A tyrosine on one helix of the target, a bacterial Bro-N domain-containing protein, offers a binder both an aromatic ring to lean on and a hydroxyl for hydrogen bonding. The rest of the site is largely hydrophobic, with several charged residues nearby.

The target sequence is: MSNDIKLFEGNQIRSSWDNEKEEWYFSIVDIIGVLTDSKDSGAYWRKLKQRLKEEGSEVVTFCHVLKLKSPKDGKMYKTDVAS

The starting design is a minibinder of 69 residues: SLEEELRELVSEIREAEKELLEEGKSKEEALSEVKRIMRQYSGMSPVIKVIMIRAFIDRYSELQEERRQ

Predicted complex (target, then binder):
């Protein structure tokens, strides 16, 4: 279980510090989850990401992939993140 | 820290959402308020802000539909 800051309603947003870039990165699907109470934040993000690419794609280029631990099963999964 | 800023921003948006719905604000008015709130948090990248705005407006629209029924 990560020590990320707990949010209202018990949801959390996973984070990772990148020493090379000296920036914090946050899990995009976790942000969506705390804002929408979505049943499937991954599905929401996949649709939104595709729409952003079709609209111009400039902001999507700032998304990165990191392996983060899933709170559901403890396994590491590739996860889209942004600073 | 940026983690604290993100938590505070999410909390403010959720509080603003409740107030905006109670006041019957339009989607355009609600979007303006959220953008105003986000301007107070300068450390976050444009992509996080875009994602939060899109998620906010979709949820606000859903909640408006529920209140009309």
């Amino acid at each position: 279980m990560s020590n990320d800051i707990k949010l209202f309603e018990g949801n959390q947003i996973r984070s990772s510090w990148d020493n090379e870039k000296e920036e914090w990165y946050f899990s995009i699907v976790d942000i969506i989850g705390v804002l929408t109470d979505s049943k499937d934040s991954g599905a929401y993000w996949r649709k939104l990401k595709q729409r952003l690419k079709e609209e111009g794609s400039e902001v999507v280029t700032f998304c990165h992939v990191l392996k983060l631990k899933s709170p559901k099963d403890g396994k590491m999964y590739k996860t889209d993140v942004a600073s | 820290s940026l983690e604290e800023e993100l938590r505070e921003l999410v909390s403010e948006i959720r509080e603003a959402e409740k107030e905006l719905l109670e006041e019957g604000k339009s989607k355009e008015e609600a979007l303006s308020e959220v953008k105003r709130i986000m301007r107070q948090y300068s450390g976050m990248s444009p992509v996080i802000k875009v994602i939060m705005i899109r998620a906010f407006i979709d949820r606000y629209s859903e909640l408006q539909e529920e209140r009309r029924q």

All structures and binding outcomes here are computer predictions, not measurements.

At the start, the binder's first helix lies along target Trp24, Phe26, Ile13 and Val34. Its third helix covers target Ile28, Ile31, Ile32, Trp45 and Val59 and reaches the tyrosine, Tyr44. Mutations are always in the binder. Each variant is built on and compared with the reference, meaning the best design so far.

What does Leu2→Ala/Asp58→Ala do to the starting design? Predicted affinity is about the same, so the reference stays. In the first helix, Ala2 still touches target Phe26 and also meets Trp24. In the third, Ala58 gives up a hydrogen bond to target Tyr44 but remains against it. Neither the leucine's bulk nor that bond appears essential.

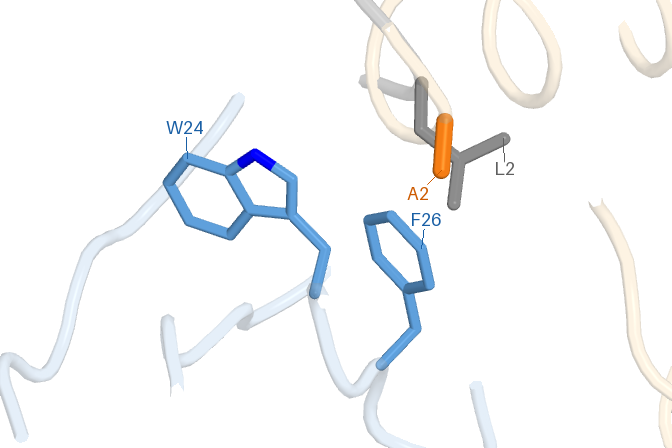
Leu2→Ala beside target Trp24 and Phe26, with the old side chain in gray, the new one in orange and target residues in blue. Throughout, dashed lines are the polar contacts of just the one model drawn; the text counts only contacts that most of the models share.

How does Leu6→Ala/Val47→Gln fare? The predicted loss is large. In the reference, binder Leu6 rests on target Ile13, Phe26 and Ile31, and binder Val47 on target Val59 and Phe62. The variant cannot be placed reliably, so its contacts are unknown. Shrinking one hydrophobic side chain and making another polar may weaken the hold of both helices.

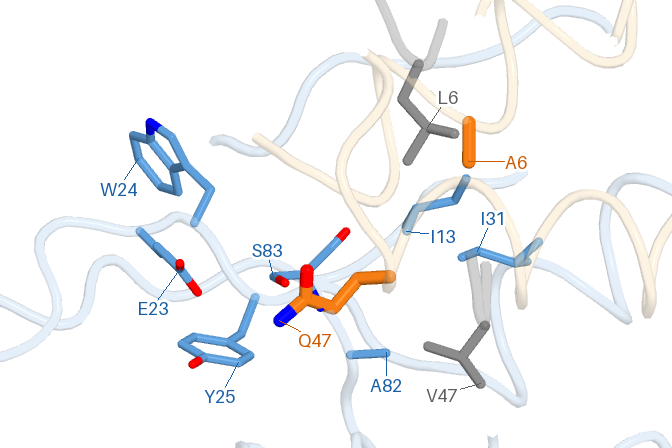
Leu6→Ala/Val47→Gln laid onto the earlier design's pose, with target residues including Ile13, Trp24, Ile31 and Ala82.

What follows from Ala55→Leu/Asp58→Glu, both in the third helix? Predicted affinity decreases. Leu55 presses against target Leu35, Thr36 and Tyr44, which alanine only grazes. Glu58 keeps the hydrogen bond to target Tyr44 and adds a salt bridge to Arg51. These contacts look favorable and do not explain the loss, a reminder that added contact need not mean a better fit.

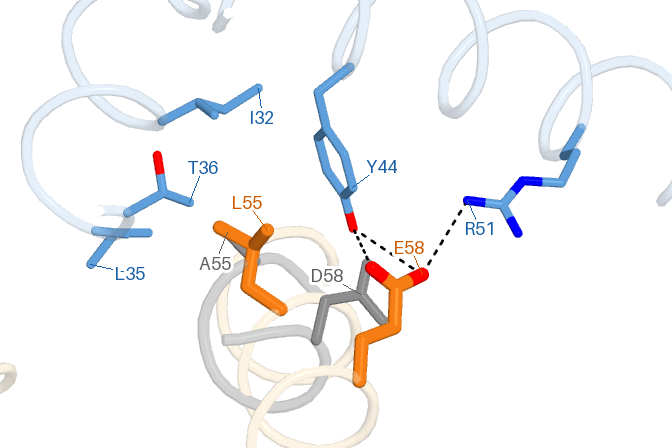
Ala55→Leu/Asp58→Glu with target Ile32, Leu35, Thr36, Tyr44 and Arg51.

Where does Arg14→Ser/Ile51→Val leave the design? The modelled interaction gets weaker. Arg14, in the first helix, forms salt bridges with target Glu9 and Asp37 and a hydrogen bond to the Val34 backbone, whereas serine makes no lasting contact. Val51 retains target Ile28, Ile32 and Trp45 but no longer reaches Leu48, and binder Leu6 loses target Ile31. Either shortened side chain could be responsible.

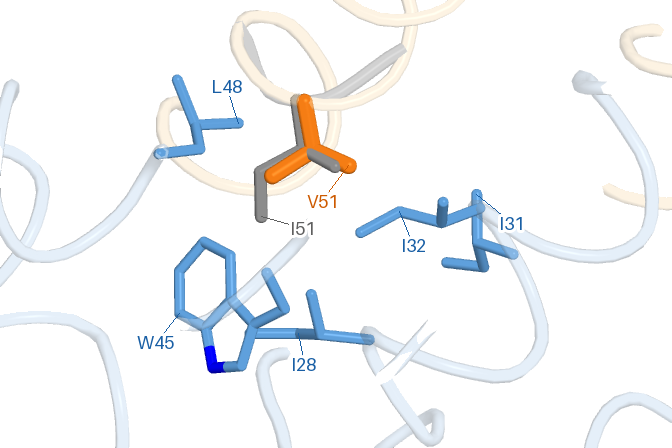
Ile51→Val among target Ile28, Ile31, Ile32, Trp45 and Leu48.

What about Arg14→Met/Ile51→Phe at the same positions? Predicted affinity is far lower, and no dependable binding pose emerges. Methionine cannot reproduce arginine's salt bridges, and a rigid phenyl ring may fit poorly where isoleucine nestles against target Ile28 and Trp45. The two effects cannot be separated here.

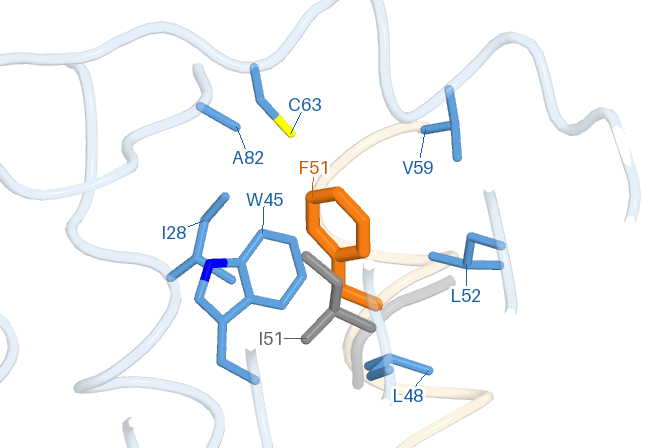
Ile51→Phe with target residues including Ile28, Trp45, Leu48 and Val59.

How does the third helix take Ile48→Gln/Val50→Lys? There is a predicted loss. Gln48 hydrogen-bonds to the backbone of target Ala82 but lacks isoleucine's contact with Ile31. Lys50 stays on target Val59, trading Leu52 for a salt bridge with Glu58. Elsewhere, binder Leu6 loses target Ile31, and binder Ile51 exchanges target Ile32 for Val59. The new polar bonds apparently do not repay the disturbed hydrophobic packing.

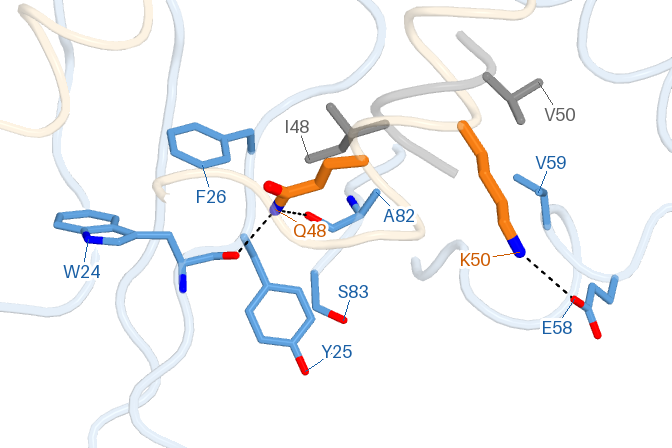
Ile48→Gln/Val50→Lys with target residues including Glu58, Val59, Ala82 and Ser83.

What happens with Leu6→Val/Arg14→Phe? The modelled interaction gets much weaker, leaving the binder's placement uncertain. Valine is shorter than leucine and less suited to a helix, so it may cover target Ile13, Phe26 and Ile31 less well. Phenylalanine brings an uncharged ring to a position near target Glu9 and Asp37. Both changes could contribute.

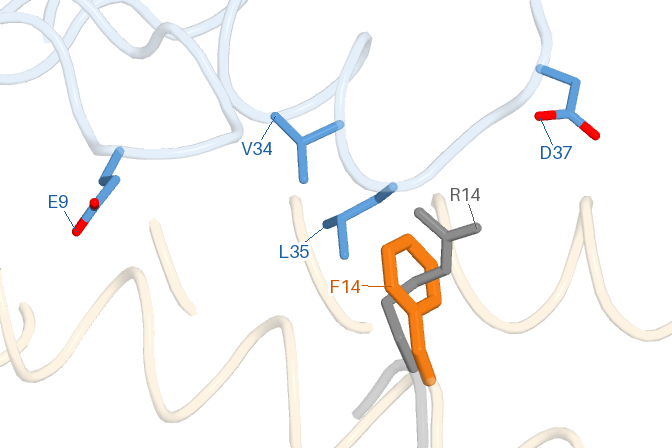
Arg14→Phe near target Glu9, Val34, Leu35 and Asp37.

What does Arg14→Lys do on its own? Predicted affinity increases, and this variant becomes the reference. Lysine keeps the positive charge but only brushes target Val34 and Leu35, without arginine's salt bridges or backbone hydrogen bond. The gain belongs to this mutation, though the contacts do not account for it.

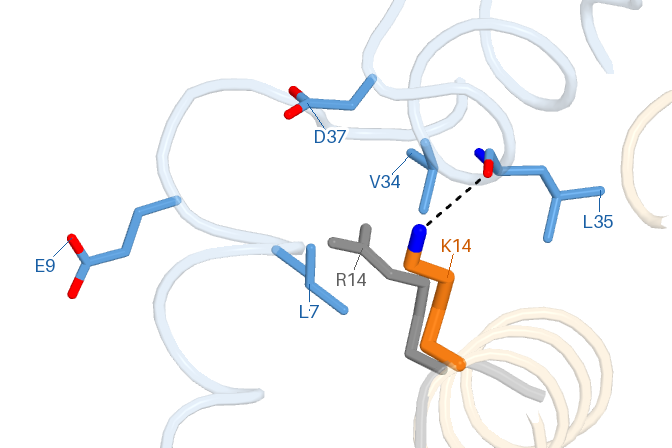
Arg14→Lys near target Leu7, Glu9, Val34, Leu35 and Asp37.

With Lys14 in place, how does Leu6→His/Ile13→Lys compare? Predicted affinity falls sharply, and the variant has no trustworthy pose. In the reference, binder Leu6 lies against target Ile13 and Phe26, while the binder's own Ile13 just reaches target Leu35. Putting polar or charged groups opposite these nonpolar surfaces probably carries a cost in lost hydration.

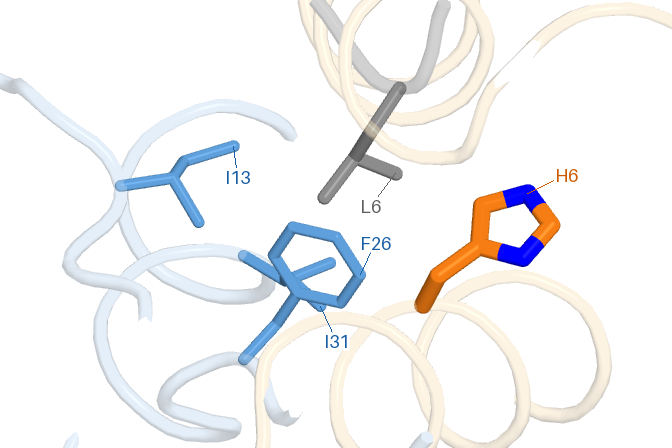
Leu6→His laid onto the earlier design's pose, beside target Ile13, Phe26 and Ile31.

What comes of Lys14→Phe/Glu15→Lys? The result is a large predicted loss, with no reliable arrangement of the complex. Binder Glu15 has no stable target contact to lose, though reversing its charge could affect the first helix. Both variants carrying Phe14 fare badly, which casts suspicion on the ring, but neither tests it alone.

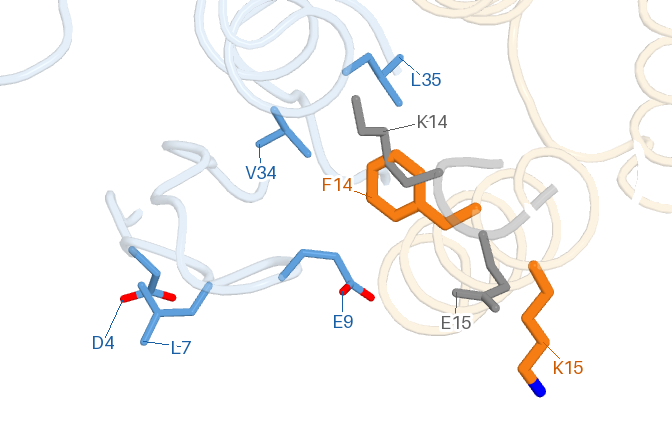
Lys14→Phe/Glu15→Lys with target Asp4, Leu7, Glu9, Val34 and Leu35.

How does the first helix respond to Glu3→Leu/Val10→Leu? The modelled interaction gets stronger, and both mutations join Lys14 in the reference. Leu3 gives up glutamate's hydrogen bond to target Ser15 and rests on Ile13 as well as Phe26. Leu10 reaches target Ile13, Val34 and Leu35, where valine meets only Phe8. Binder Lys14 also gains a salt bridge to target Asp37. Fuller hydrophobic coverage is a plausible cause, with each leucine's share unknown.

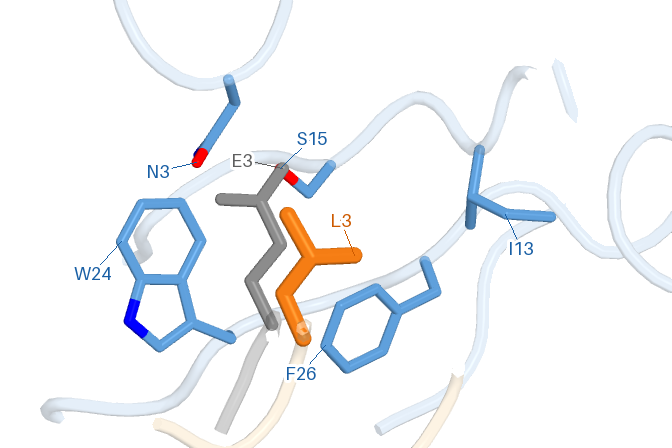
Glu3→Leu beside target Asn3, Ile13, Ser15, Trp24 and Phe26.

What is the effect of Ile13→Asn/Val50→Ala? Predicted affinity is lower. Asn13 still meets target Leu35, but sets a polar amide against it in place of a hydrocarbon. Ala50 hardly reaches target Val59, which valine contacts well. Poorer nonpolar contact at either position could explain the decline.

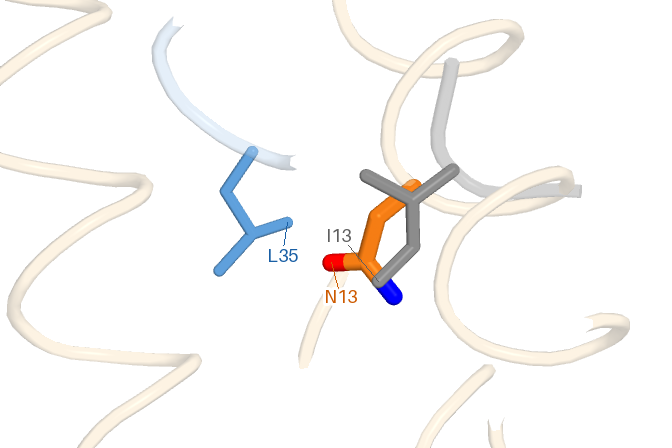
Ile13→Asn next to target Leu35.

What does Leu6→Ala do by itself? It weakens the modelled interaction. Alanine keeps contact with target Phe26 but falls short of Ile31. With no accompanying mutation, the loss can be assigned to position 6, and it suggests that leucine's length is useful for spanning the target's strand and its neighboring helix.

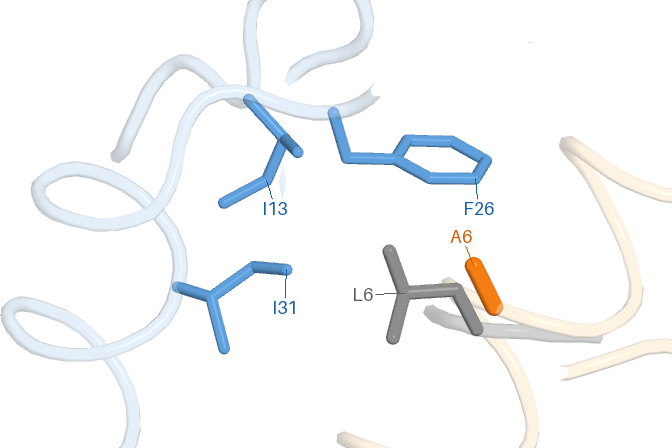
Leu6→Ala facing target Ile13, Phe26 and Ile31.

How does Met44→Phe/Val47→Ala turn out? It brings a predicted gain, and both mutations are carried into the reference. In the loop before the third helix, Met44 has no persistent target contact, whereas Phe44 meets target Phe26. Ala47 touches target Val59 in place of valine's Phe62, and binder Leu2 and Leu3 gain contact with target Trp24. The aromatic pairing may help, as may a reseating allowed by the smaller alanine.

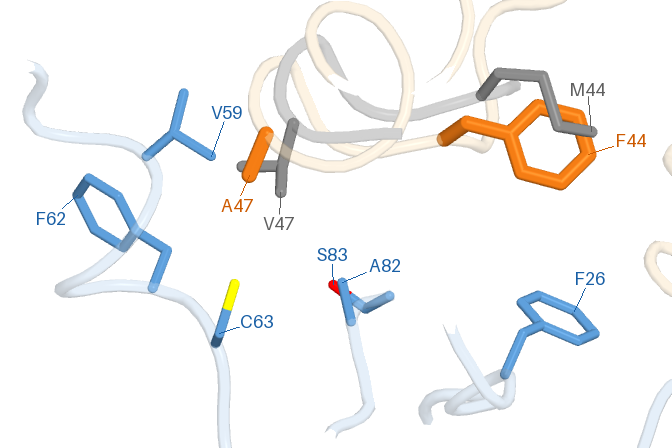
Met44→Phe/Val47→Ala with target residues including Phe26, Val59 and Phe62.

What results from Ser45→Asp/Ala55→Arg? Predicted affinity decreases greatly. Asp45, in the loop, preserves serine's hydrogen bonds to target Ser83 and adds further contact. Arg55 bonds to the backbone of target Leu35 and meets Thr36, but leaves Tyr44. Meanwhile binder Lys14 loses its hold on target Leu35 and Asp37. The long, positive arginine may displace that lysine, although a cost from Asp45 cannot be excluded.

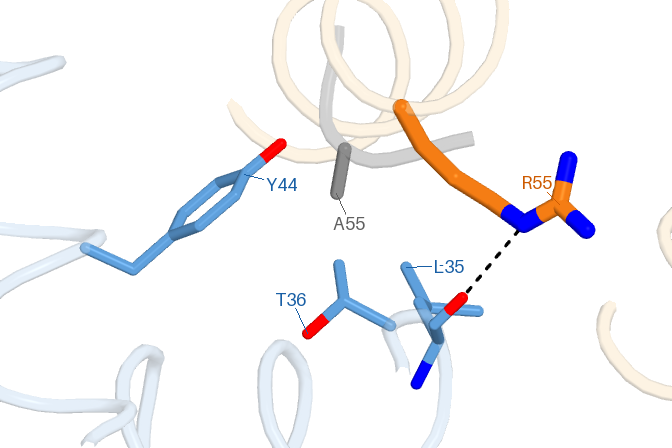
Ala55→Arg among target Leu35, Thr36 and Tyr44.

Where does Leu3→Lys/Met52→Gly stand? Predicted affinity is essentially unchanged, and the reference is kept. Lys3 still lies on target Trp24 and Phe26, presumably using the hydrocarbon part of its side chain. Gly52 surrenders most of methionine's contact with target Ile31 and Leu35. New contacts elsewhere, such as binder Pro46 with target Phe62 and binder Ile51 with target Leu48, may compensate.

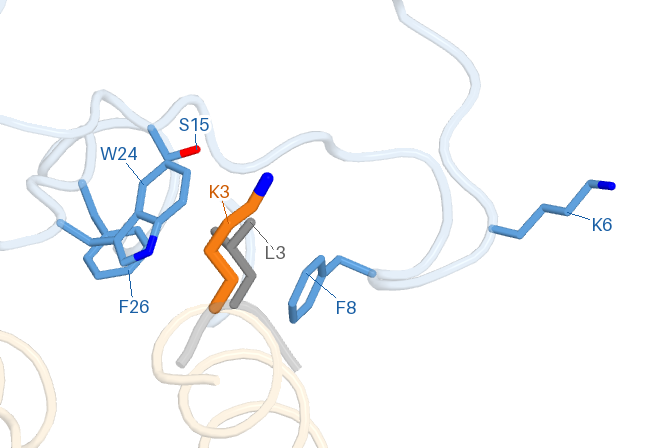
Leu3→Lys near target Lys6, Phe8, Ser15, Trp24 and Phe26.

And Leu3→Ala/Ala55→Glu? The modelled interaction becomes far weaker. Ala3 leaves target Lys6 and Trp24 and only skims Phe26, which binder Phe44 also loses. Glu55 keeps target Tyr44 but exchanges Leu35 for Ile32 and Leu48, placing a negative charge in mostly nonpolar surroundings. That mismatch and the reduced cover on the target's aromatic rings are both plausible costs.

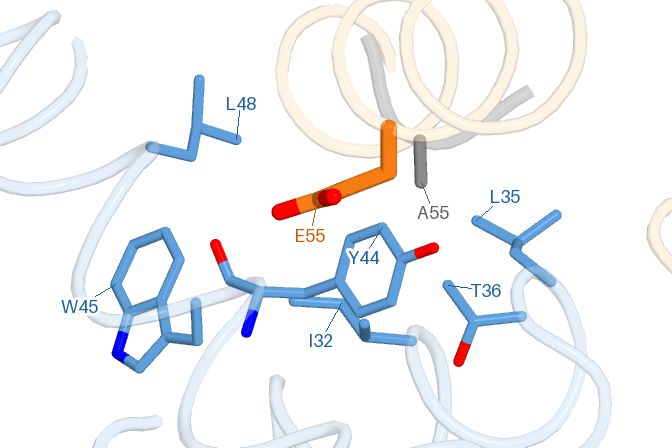
Ala55→Glu with target residues including Ile32, Leu35, Tyr44 and Leu48.

What does Leu3→Gln alone change? Predicted affinity holds about level, so Leu3 stays in the reference. Glutamine lets go of target Lys6 but maintains contact with Trp24 and Phe26. Together with the Lys3 variant, this suggests that position 3 need not be strictly hydrophobic to lie across these rings.

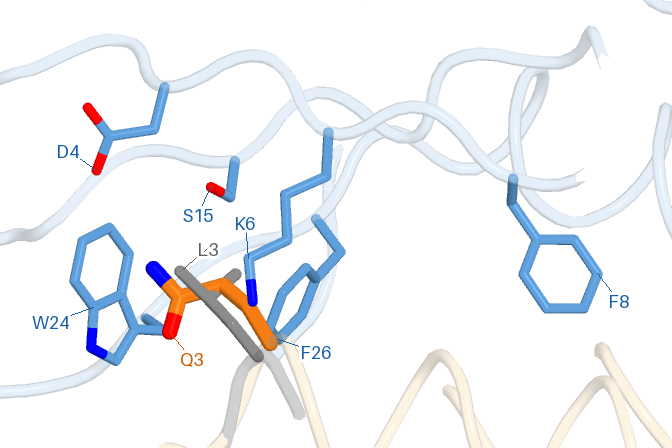
Leu3→Gln with target residues including Lys6, Trp24 and Phe26.

How does Leu10→Glu/Asp58→Leu compare with the reference? Predicted affinity is much lower. Glu10 touches target Phe8 and Val34 but loses Leu35 and sits near the like-charged Glu9. Leu58 remains on target Tyr44 without the hydrogen bond, and binder Leu3 comes away from target Trp24 and Phe26. Since the earlier Ala58 variant tolerates losing that bond, Glu10 is the likelier cause, though it is not isolated.

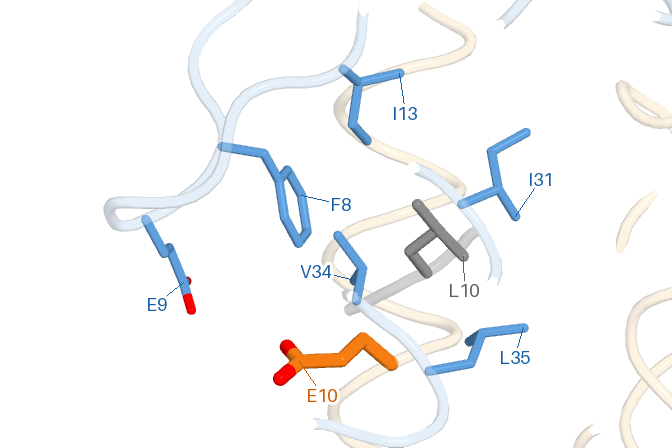
Leu10→Glu with target residues including Phe8, Glu9, Val34 and Leu35.

The best design overall carries Glu3→Leu/Val10→Leu/Arg14→Lys/Met44→Phe/Val47→Ala. Its predicted affinity is far higher than that of the starting design, and its interface is modelled with confidence.

Its sequence is: SLLEELRELLSEIKEAEKELLEEGKSKEEALSEVKRIMRQYSGFSPAIKVIMIRAFIDRYSELQEERRQ

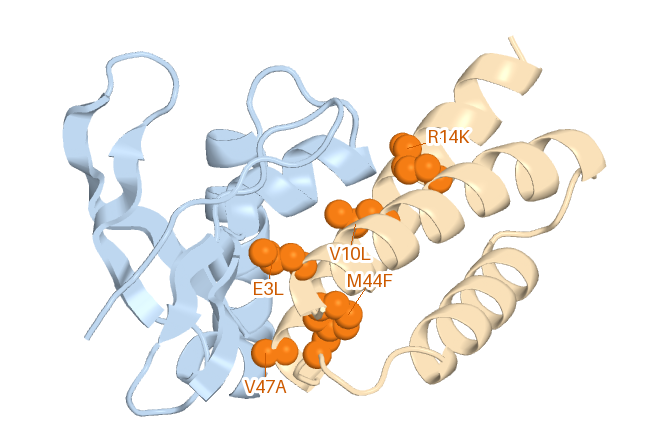
The whole final complex, with the target in pale blue, the binder in pale orange and the side chains that differ from the start as orange spheres.

Against this target, the predictions favor two helices presenting well-fitted hydrophobic side chains. On the first helix, binder Leu6 covers target Phe8, Ile13, Phe26 and Ile31, and its value is supported by a single mutation. Binder Leu10 and Ile13 extend that surface to target Leu35. At position 14, lysine is preferred to arginine, and in the best design it pairs with target Asp37. Position 3 accepts leucine, glutamine or lysine, all long enough to reach target Trp24 and Phe26.

On the third helix, where the evidence comes from paired mutations, the predictions favor Ile48 against target Ile31, Val50 against target Val59, and Ile51 among target Ile28, Ile32 and Trp45. They also favor a small alanine at position 55, beside target Leu35 and Tyr44, and Ala47 together with Phe44 in the preceding loop. Binder positions 2, 52 and 58 appear more forgiving.

The changes to avoid are those that accompany predicted losses: shortening Leu6, placing polar or charged groups at binder positions 6, 10, 13, 47, 48 or 50, swapping Ile51 for valine or phenylalanine, removing the positive charge at position 14, and enlarging Ala55. In these models, an extra salt bridge or hydrogen bond is no dependable substitute for a good hydrophobic fit.